Researcher: The target is a DUF4446 domain-containing protein from the Parcubacteria group: MFSRFQGNQSSKEQTPKELIQQVQKLQEDLANTKKELQKFQQEMKKAITKVGVIRFNPFREIGGDQSFSVALLDESNNGVVITSYYGRDVNRIYAKPIQKGSSEYQLANEETEAVKKAMQETVK

The starting binder is a nanobody: QVQLVESGGGVVQAGGSLRLSCAASGSDFSTLHLAWYRQAPGNVRRLVAAILAPDNLANYEDSVRGRFTISRDNAENTVSLQMNSLKPEDTAIYYCNVRRFSSSSGGSYDSWGQGTQVTVSS

Predicted starting complex, target first:
Amino acid sequence: MFSRFQGNQSSKEQTPKELIQQVQKLQEDLANTKKELQKFQQEMKKAITKVGVIRFNPFREIGGDQSFSVALLDESNNGVVITSYYGRDVNRIYAKPIQKGSSEYQLANEETEAVKKAMQETVK
Amino acid sequence: QVQLVESGGGVVQAGGSLRLSCAASGSDFSTLHLAWYRQAPGNVRRLVAAILAPDNLANYEDSVRGRFTISRDNAENTVSLQMNSLKPEDTAIYYCNVRRFSSSSGGSYDSWGQGTQVTVSS
Repeated sequence: MFSRFQGNQSSKEQTPKELIQQVQKLQEDLANTKKELQKFQQEMKKAITKVGVIRFNPFREIGGDQSFSVALLDESNNGVVITSYYGRDVNRIYAKPIQKGSSEYQLANEETEAVKKAMQETVK
Repeated sequence: QVQLVESGGGVVQAGGSLRLSCAASGSDFSTLHLAWYRQAPGNVRRLVAAILAPDNLANYEDSVRGRFTISRDNAENTVSLQMNSLKPEDTAIYYCNVRRFSSSSGGSYDSWGQGTQVTVSS
């Protein structure tokens, strides 16, 4: 929103100098808006936009479907897979980084499936 | 599909030891959760031990904890069960198992070996 001039808005006439100043202000505001838009676009490239969830029970004797793997990825398939294992003797939660849909850490089957599900788009 | 073949069963006296082995084929072995089950005569199949991928976290049924050790060899695509201090109640057919999860179907899928007999005499 631009600064408001004092006075009546319905029939104000402006000198050529006042119009030039107004154009310069609009040009500054446009440049600042473009900068903010570019900043937001860069931030959105790193936003988590893809989610894949796999619930699993590797062995039924350990409990119900209380374990899960969740993949959280940006548009470039960078992000993390988080696994919570709920077991009889031990419970744990851990995370592995994902870069371009893969990881430097070895993935379990459910973690690979979670990443695949997150990466799947409806497009060709 | 994963194909599983057990070996190492036999007859042993109480207090003895056996090592079971299960060879797996046809999959990314290192990503799989593996287990040993056993079935005594007249009973249902029960979990004995499980080893989770990829960090080899082991889980044991209470009656075998401290006596049995599950281990995995990703280079040989095998899972093993070292059974020490065997008791007559350990007599059973031992089965190797893997459970896979499919994101497309939302279900689980078990693969079983043929089983190997373990008999512990008193």

Where does it sit?

Modeller: Numbering each chain sequentially, CDR2 covers the target's hydrophobic P58, F59 and Y85, while CDR1 and CDR3 hydrogen-bond to its helical N109, E110 and E113. The framework forms salt bridges with target loop residues R88 and D89. All structures and outcomes here are predictions, not measurements. Substitutions carry forward only when a variant beats the running best.

Researcher: Are T31G, H33Y, L57F and F101P bad news for binding?

Modeller: Yes, predicted binding suffers. Binder T31 and F101 originally make backbone hydrogen bonds to target N109, H33 bonds to target E110, and L57 touches target V90 and R92. The variant has no reliable pose, though flexible glycine and rigid proline might unsettle those backbone bonds.

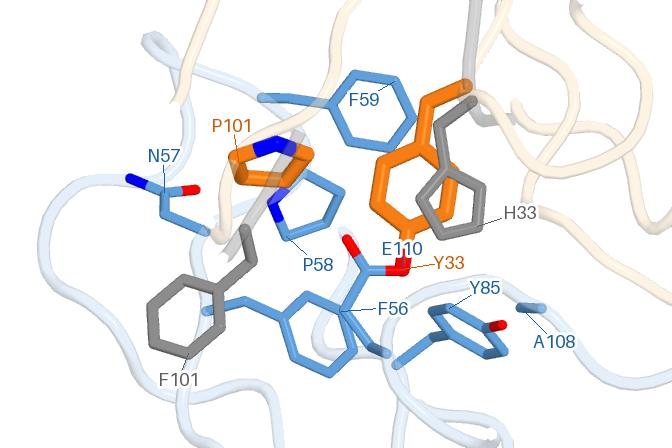
H33Y and F101P, with old side chains gray and new ones orange, near target F56, P58, F59 and E110 in blue. These views use one predicted model apiece and draw its polar contacts as dashes; the description keeps to bonds found in a majority of the models.

Researcher: Is the S30L, L34I, R100F variant worth pursuing?

Modeller: Not for binding, which is predicted to stay about level. In CDR1, L30 trades serine's hydrogen bond with target Q106 for packing. Binder positions 34 and 100 remain marginal to the interface.

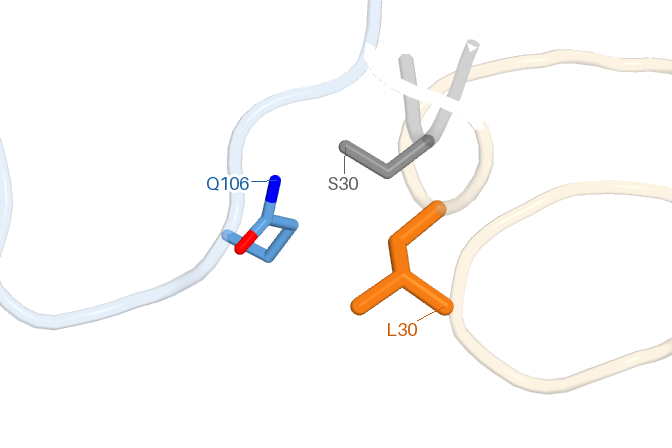
S30L beside target Q106.

Researcher: Do T31W, L52F, L57E and R100A improve binding?

Modeller: No, modelled binding is worse, with no dependable pose. Binder T31 normally rests against target A108, and L52 against target P58, F59 and Y85. Larger rings may crowd these spots, but no substitution is isolated.

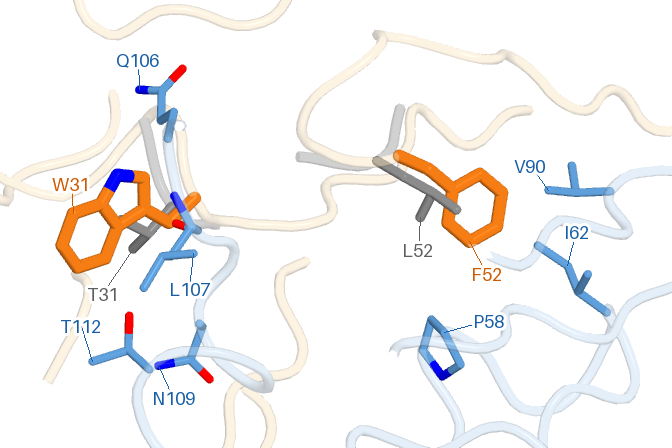
L52F and T31W near target P58, I62, Q106 and N109.

Researcher: With L52F, D55Q and L57Y, does the nanobody bind less or more avidly?

Modeller: Less avidly, by prediction. All three lie in CDR2, and glutamine removes the charge behind binder D55's salt bridge with target R92. The pose is too uncertain to show new contacts.

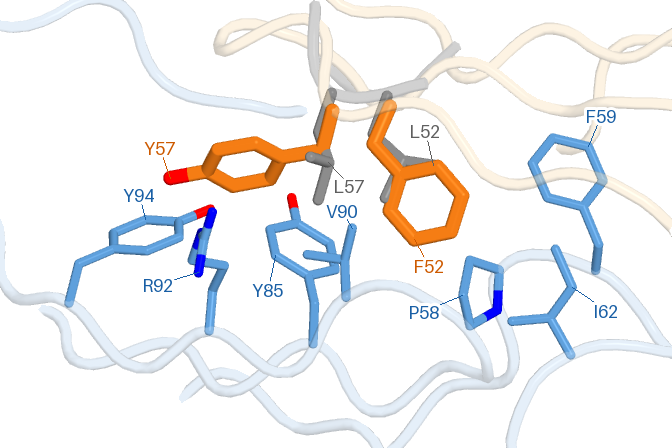
L52F and L57Y near target F59, Y85, V90 and R92.

Researcher: Do P54T, L57V, R100H and F101Y spell trouble?

Modeller: No, the prediction is roughly neutral. Binder T54 gains a hydrogen bond to target Y94, H100 meets target N109, and Y101 adds packing against target E110 and E113. The shorter V57 loses target V90, and other contacts lapse, perhaps cancelling the gains.

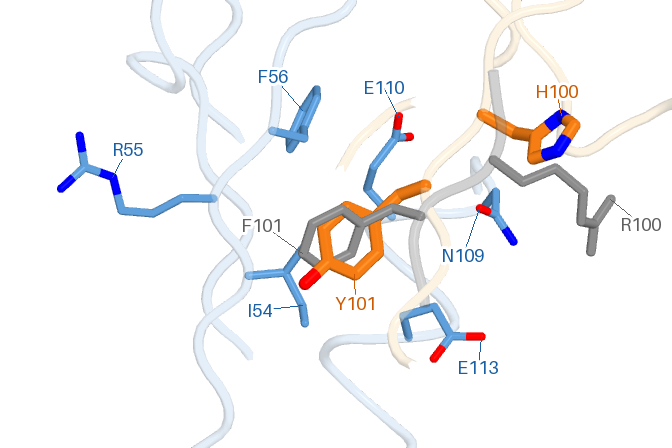
F101Y and R100H near target I54, N109, E110 and E113.

Researcher: Is L34A with P54V worth pursuing?

Modeller: Not for binding; the prediction hardly moves. Binder position 54 exchanges target Q106 for Y94 and A108, while 34 still only grazes target F59. Elsewhere, binder R99 and S103 each lose a hydrogen bond.

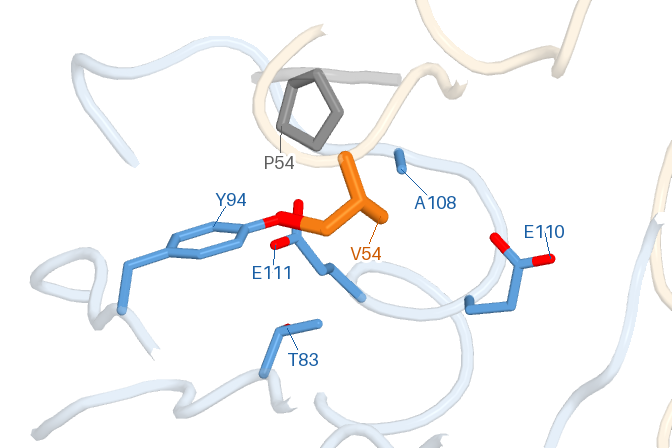
P54V near target Y94 and A108, with the old binder laid onto the new pose.

Researcher: Do T31P and F101V make it bind better?

Modeller: Yes, predicted binding rises, making this the running best. In CDR1, P31 keeps threonine's packing on target A108 and backbone bond with N109, possibly stiffening the loop. In CDR3, V101 keeps phenylalanine's contacts and adds packing against target F56, N109, E110 and E113. The smaller side chain may settle closer, but the credit cannot be divided.

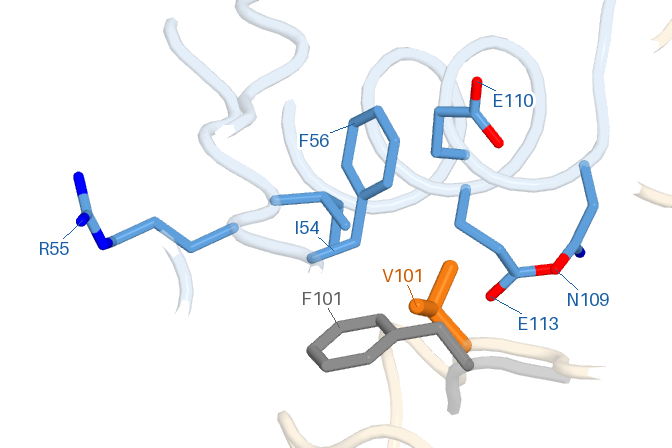
F101V among target I54, F56, N109, E110 and E113.

Researcher: Do P31V, L57R and S103G make it bind less or more avidly?

Modeller: Far less avidly in the prediction, with no trustworthy pose. The variant gives up proline beside target A108 and serine's hydroxyl beside target E113. Arginine also replaces a leucine touching target R92, where like charges could repel.

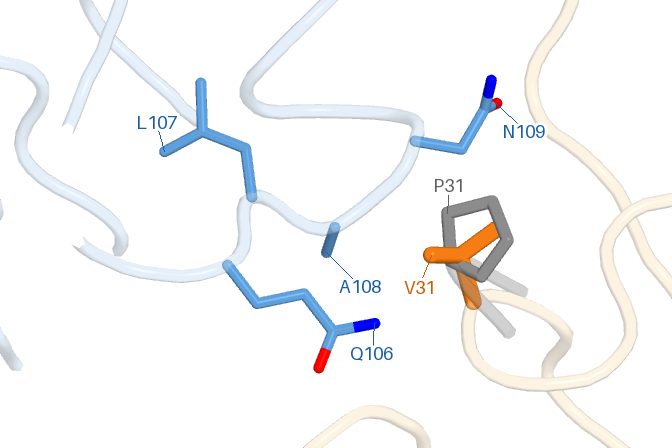
P31V beside target Q106, L107, A108 and N109.

Researcher: Are P31N, L52F and D110E bad news?

Modeller: Yes, predicted binding suffers badly. In the running best, P31 touches target A108, L52 touches target F59 and Y85, and D110 pairs with target R60. Glutamate keeps that charge but lengthens the reach. Without a credible pose, the cause stays open.

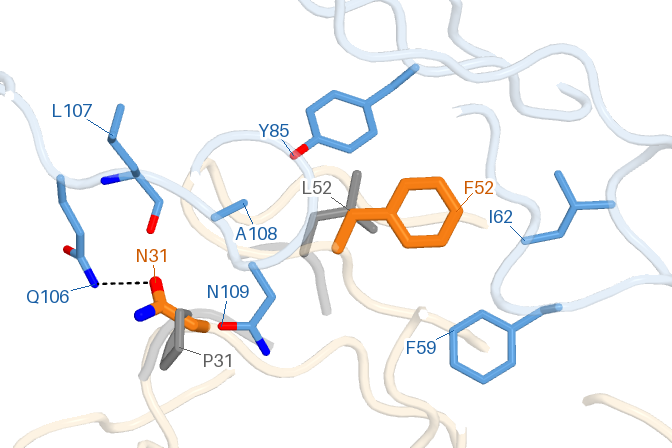
P31N and L52F near target F59, Y85, A108 and N109.

Researcher: Is L57Y with V101I worth pursuing?

Modeller: Not for binding, which is computed to be similar. Binder Y57 covers target V90 and R92 as leucine does, so tyrosine seems tolerable here. Binder I101 packs less widely than valine but retains target F56, E110 and the backbone bond to N109.

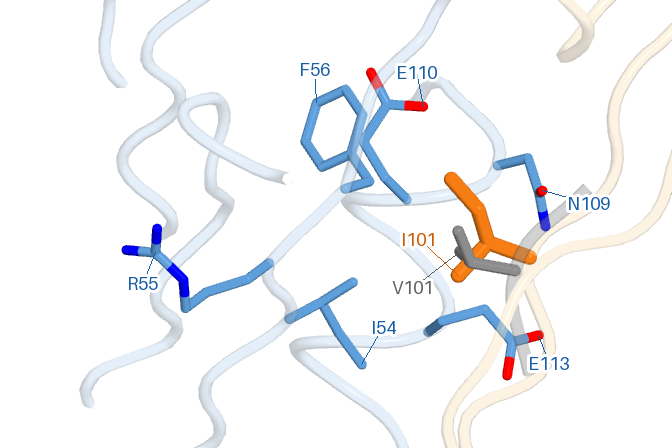
V101I near target I54, F56, N109 and E110.

Researcher: Do P54V, R99H, V101Y and G106D improve binding?

Modeller: Yes, modelled binding goes up, and all four carry forward. Binder V54 leaves target Q106 for the Y85 and Y94 rings, suitable partners for valine. Binder H99 loses arginine's bond to the target N57 backbone but may relieve repulsion from target R60. Binder Y101 keeps target F56 and N109, while D106 makes no lasting contact. P54V and tyrosine at 101 also appear in neutral variants, so the combination may matter.

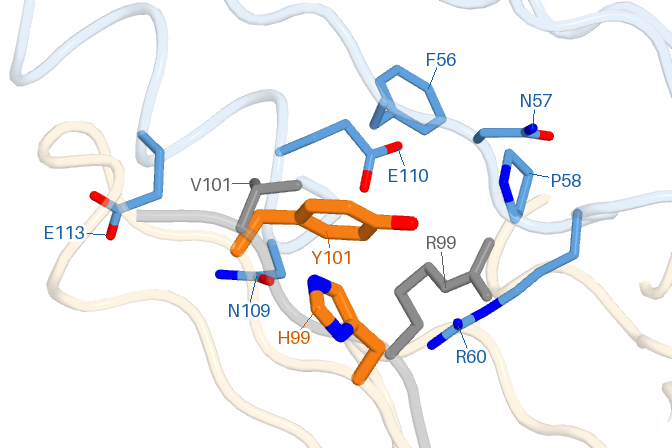
V101Y and R99H near target F56, N57, R60 and N109.

Researcher: With A53S, Y101L and S103Y, does it bind less or more avidly?

Modeller: More avidly, by prediction, and this becomes the running best. Binder Y103 loses serine's side-chain bond to target E113 but keeps the backbone bond, and lies along target K116, K117 and Q120. Their long side chains offer a plausible bed for a ring. Binder L101 packs against target F56 and E110, while position 53 still only brushes target A108. Individual contributions remain unresolved.

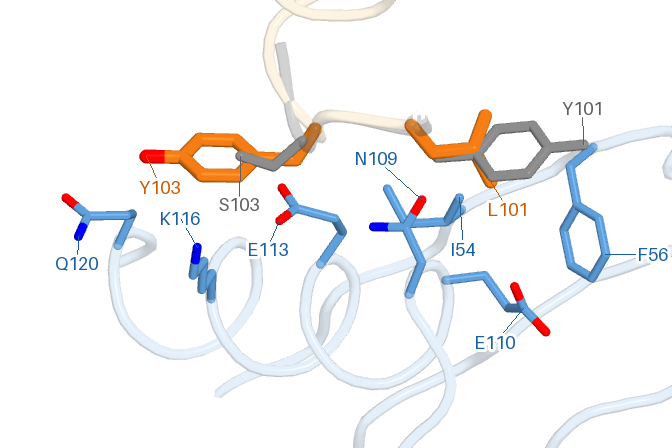
S103Y and Y101L near target F56, E110, E113, K116 and Q120.

Researcher: Are H33Y, L52F and L101P bad news?

Modeller: Yes, predicted binding falls sharply, and no convincing pose emerges. Binder H33 and L52 share target P58 and Y85, so enlarging both may overfill that patch. Proline also removes the leucine side chain resting on target F56.

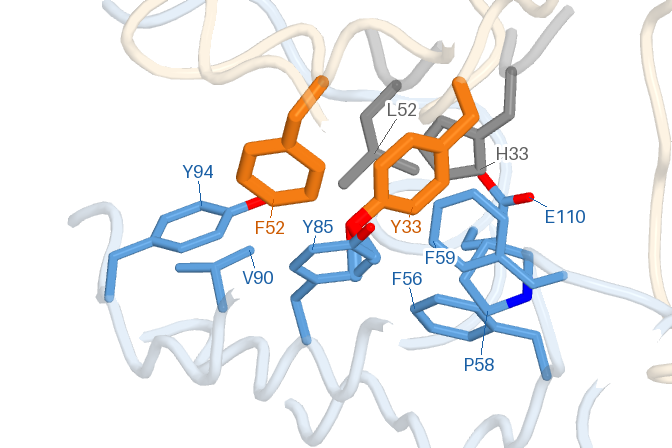
H33Y and L52F near target P58, F59, Y85 and E110.

Researcher: Is the L32F, A58S, N59S variant worth pursuing?

Modeller: Not for binding; expected affinity is about unchanged. Binder F32 still touches target N109, and S58 stays peripheral. Binder S59, small and polar like asparagine, keeps packing against target F59 and still hydrogen-bonds to target D89.

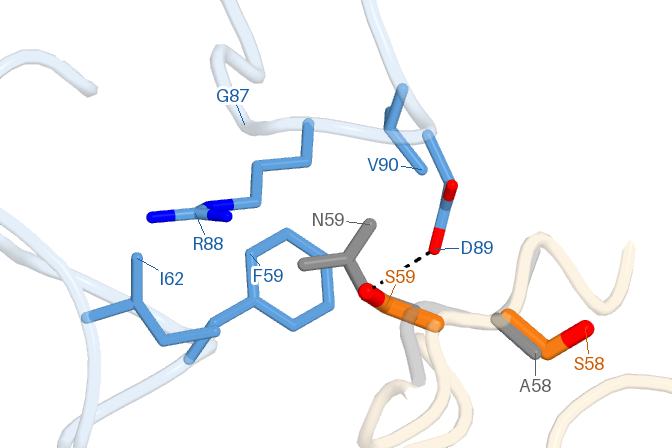
N59S and A58S near target F59, D89 and V90.

Researcher: Do P31T, H33Y and L101P make it bind better?

Modeller: No, computed binding is far worse, and the pose shifts. Binder Y33 still bonds to target E110, but T31 loses target A108. Binder P101 loses both leucine's packing and the bond to target N109, perhaps because proline constrains the backbone and lacks an amide hydrogen.

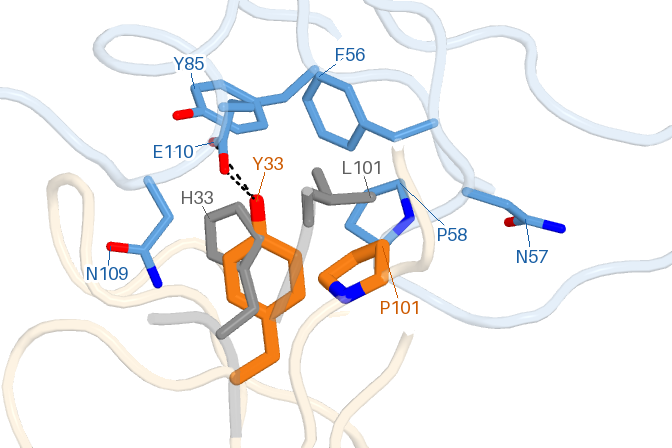
H33Y and L101P near target F56, P58, N109 and E110.

Researcher: Does the P31W, L101N variant bind less or more avidly?

Modeller: Much less avidly, as modelled. Bulky W31 contacts target Q106 instead of A108 and N109. Polar N101 finds no stable partner, suggesting that target F56 prefers a hydrophobic neighbour. Binder Y103 also loses target E113, K116 and K117.

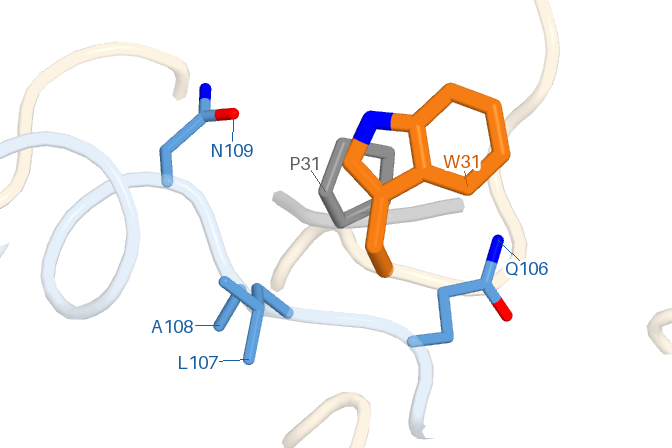
P31W beside target Q106, A108 and N109.

Researcher: Do H99Y and S102K spell trouble?

Modeller: Yes, predicted binding drops steeply. Binder Y99 keeps target R60 and gains a bond to the target P58 backbone, while K102 has no steady partner. However, CDR1 loses contacts with target A108 and N109, which may outweigh the new bond.

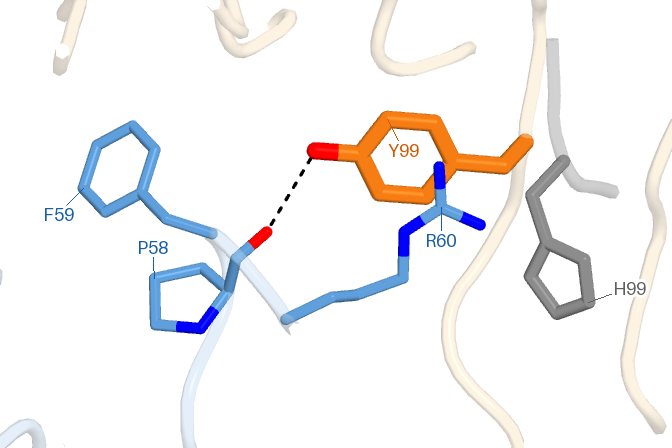
H99Y near target P58, F59 and R60, with the old binder laid onto the new pose.

Researcher: Is the P31L, N59G, Y103F variant worth pursuing?

Modeller: No, it is predicted to bind worse. All three positions now only skim the target, losing their hydrogen bonds to its N109, D89 and E113, respectively. Binder Y103 bonds through its backbone, so the missing hydroxyl does not directly explain that loss.

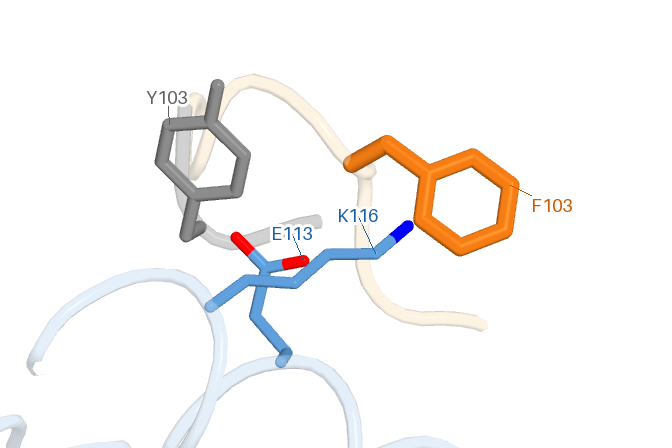
Y103F near target E113 and K116, with the old binder laid onto the new pose.

Researcher: Which design is best overall?

Modeller: The one carrying T31P, A53S, P54V, R99H, F101L, S103Y and G106D: QVQLVESGGGVVQAGGSLRLSCAASGSDFSPLHLAWYRQAPGNVRRLVAAILSVDNLANYEDSVRGRFTISRDNAENTVSLQMNSLKPEDTAIYYCNVHRLSYSSDGSYDSWGQGTQVTVSS

Its predicted binding is far better than the starting design's, with moderate confidence in the interface.

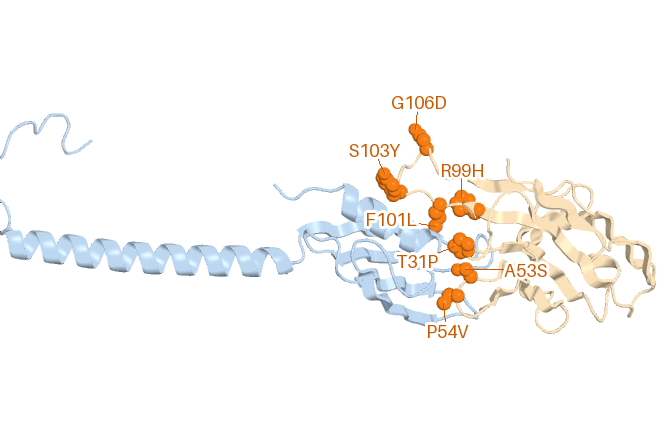
The final complex, with the target pale blue, the binder pale orange and side chains differing from the start as orange spheres.

Researcher: What does this target want from a binder?

Modeller: Along the target helix, the predictions favor backbone bonds to N109 from binder positions 31 and 101, with proline at 31 and a hydrophobic side chain such as leucine at 101, against target F56. They also favor binder H33 bonding to target E110, and tyrosine at 103 lying along target K116, K117 and Q120.

On the hydrophobic surface, they favor aliphatic binder residues: L52 against target P58 and F59, and V54 against target Y85 and Y94. Binder D62, R65 and D110 complement the charges of target R88, D89 and R60, with largely neutral H99 also beside that last arginine. Binder positions 30, 32, 34, 57 and 100 tolerate some variation.

The predictions disfavor variants that replace P31, enlarge H33 or L52, put tyrosine at 99, add charge at 57, or place proline or asparagine at 101. Every variant combines substitutions, so each of these preferences is an inference.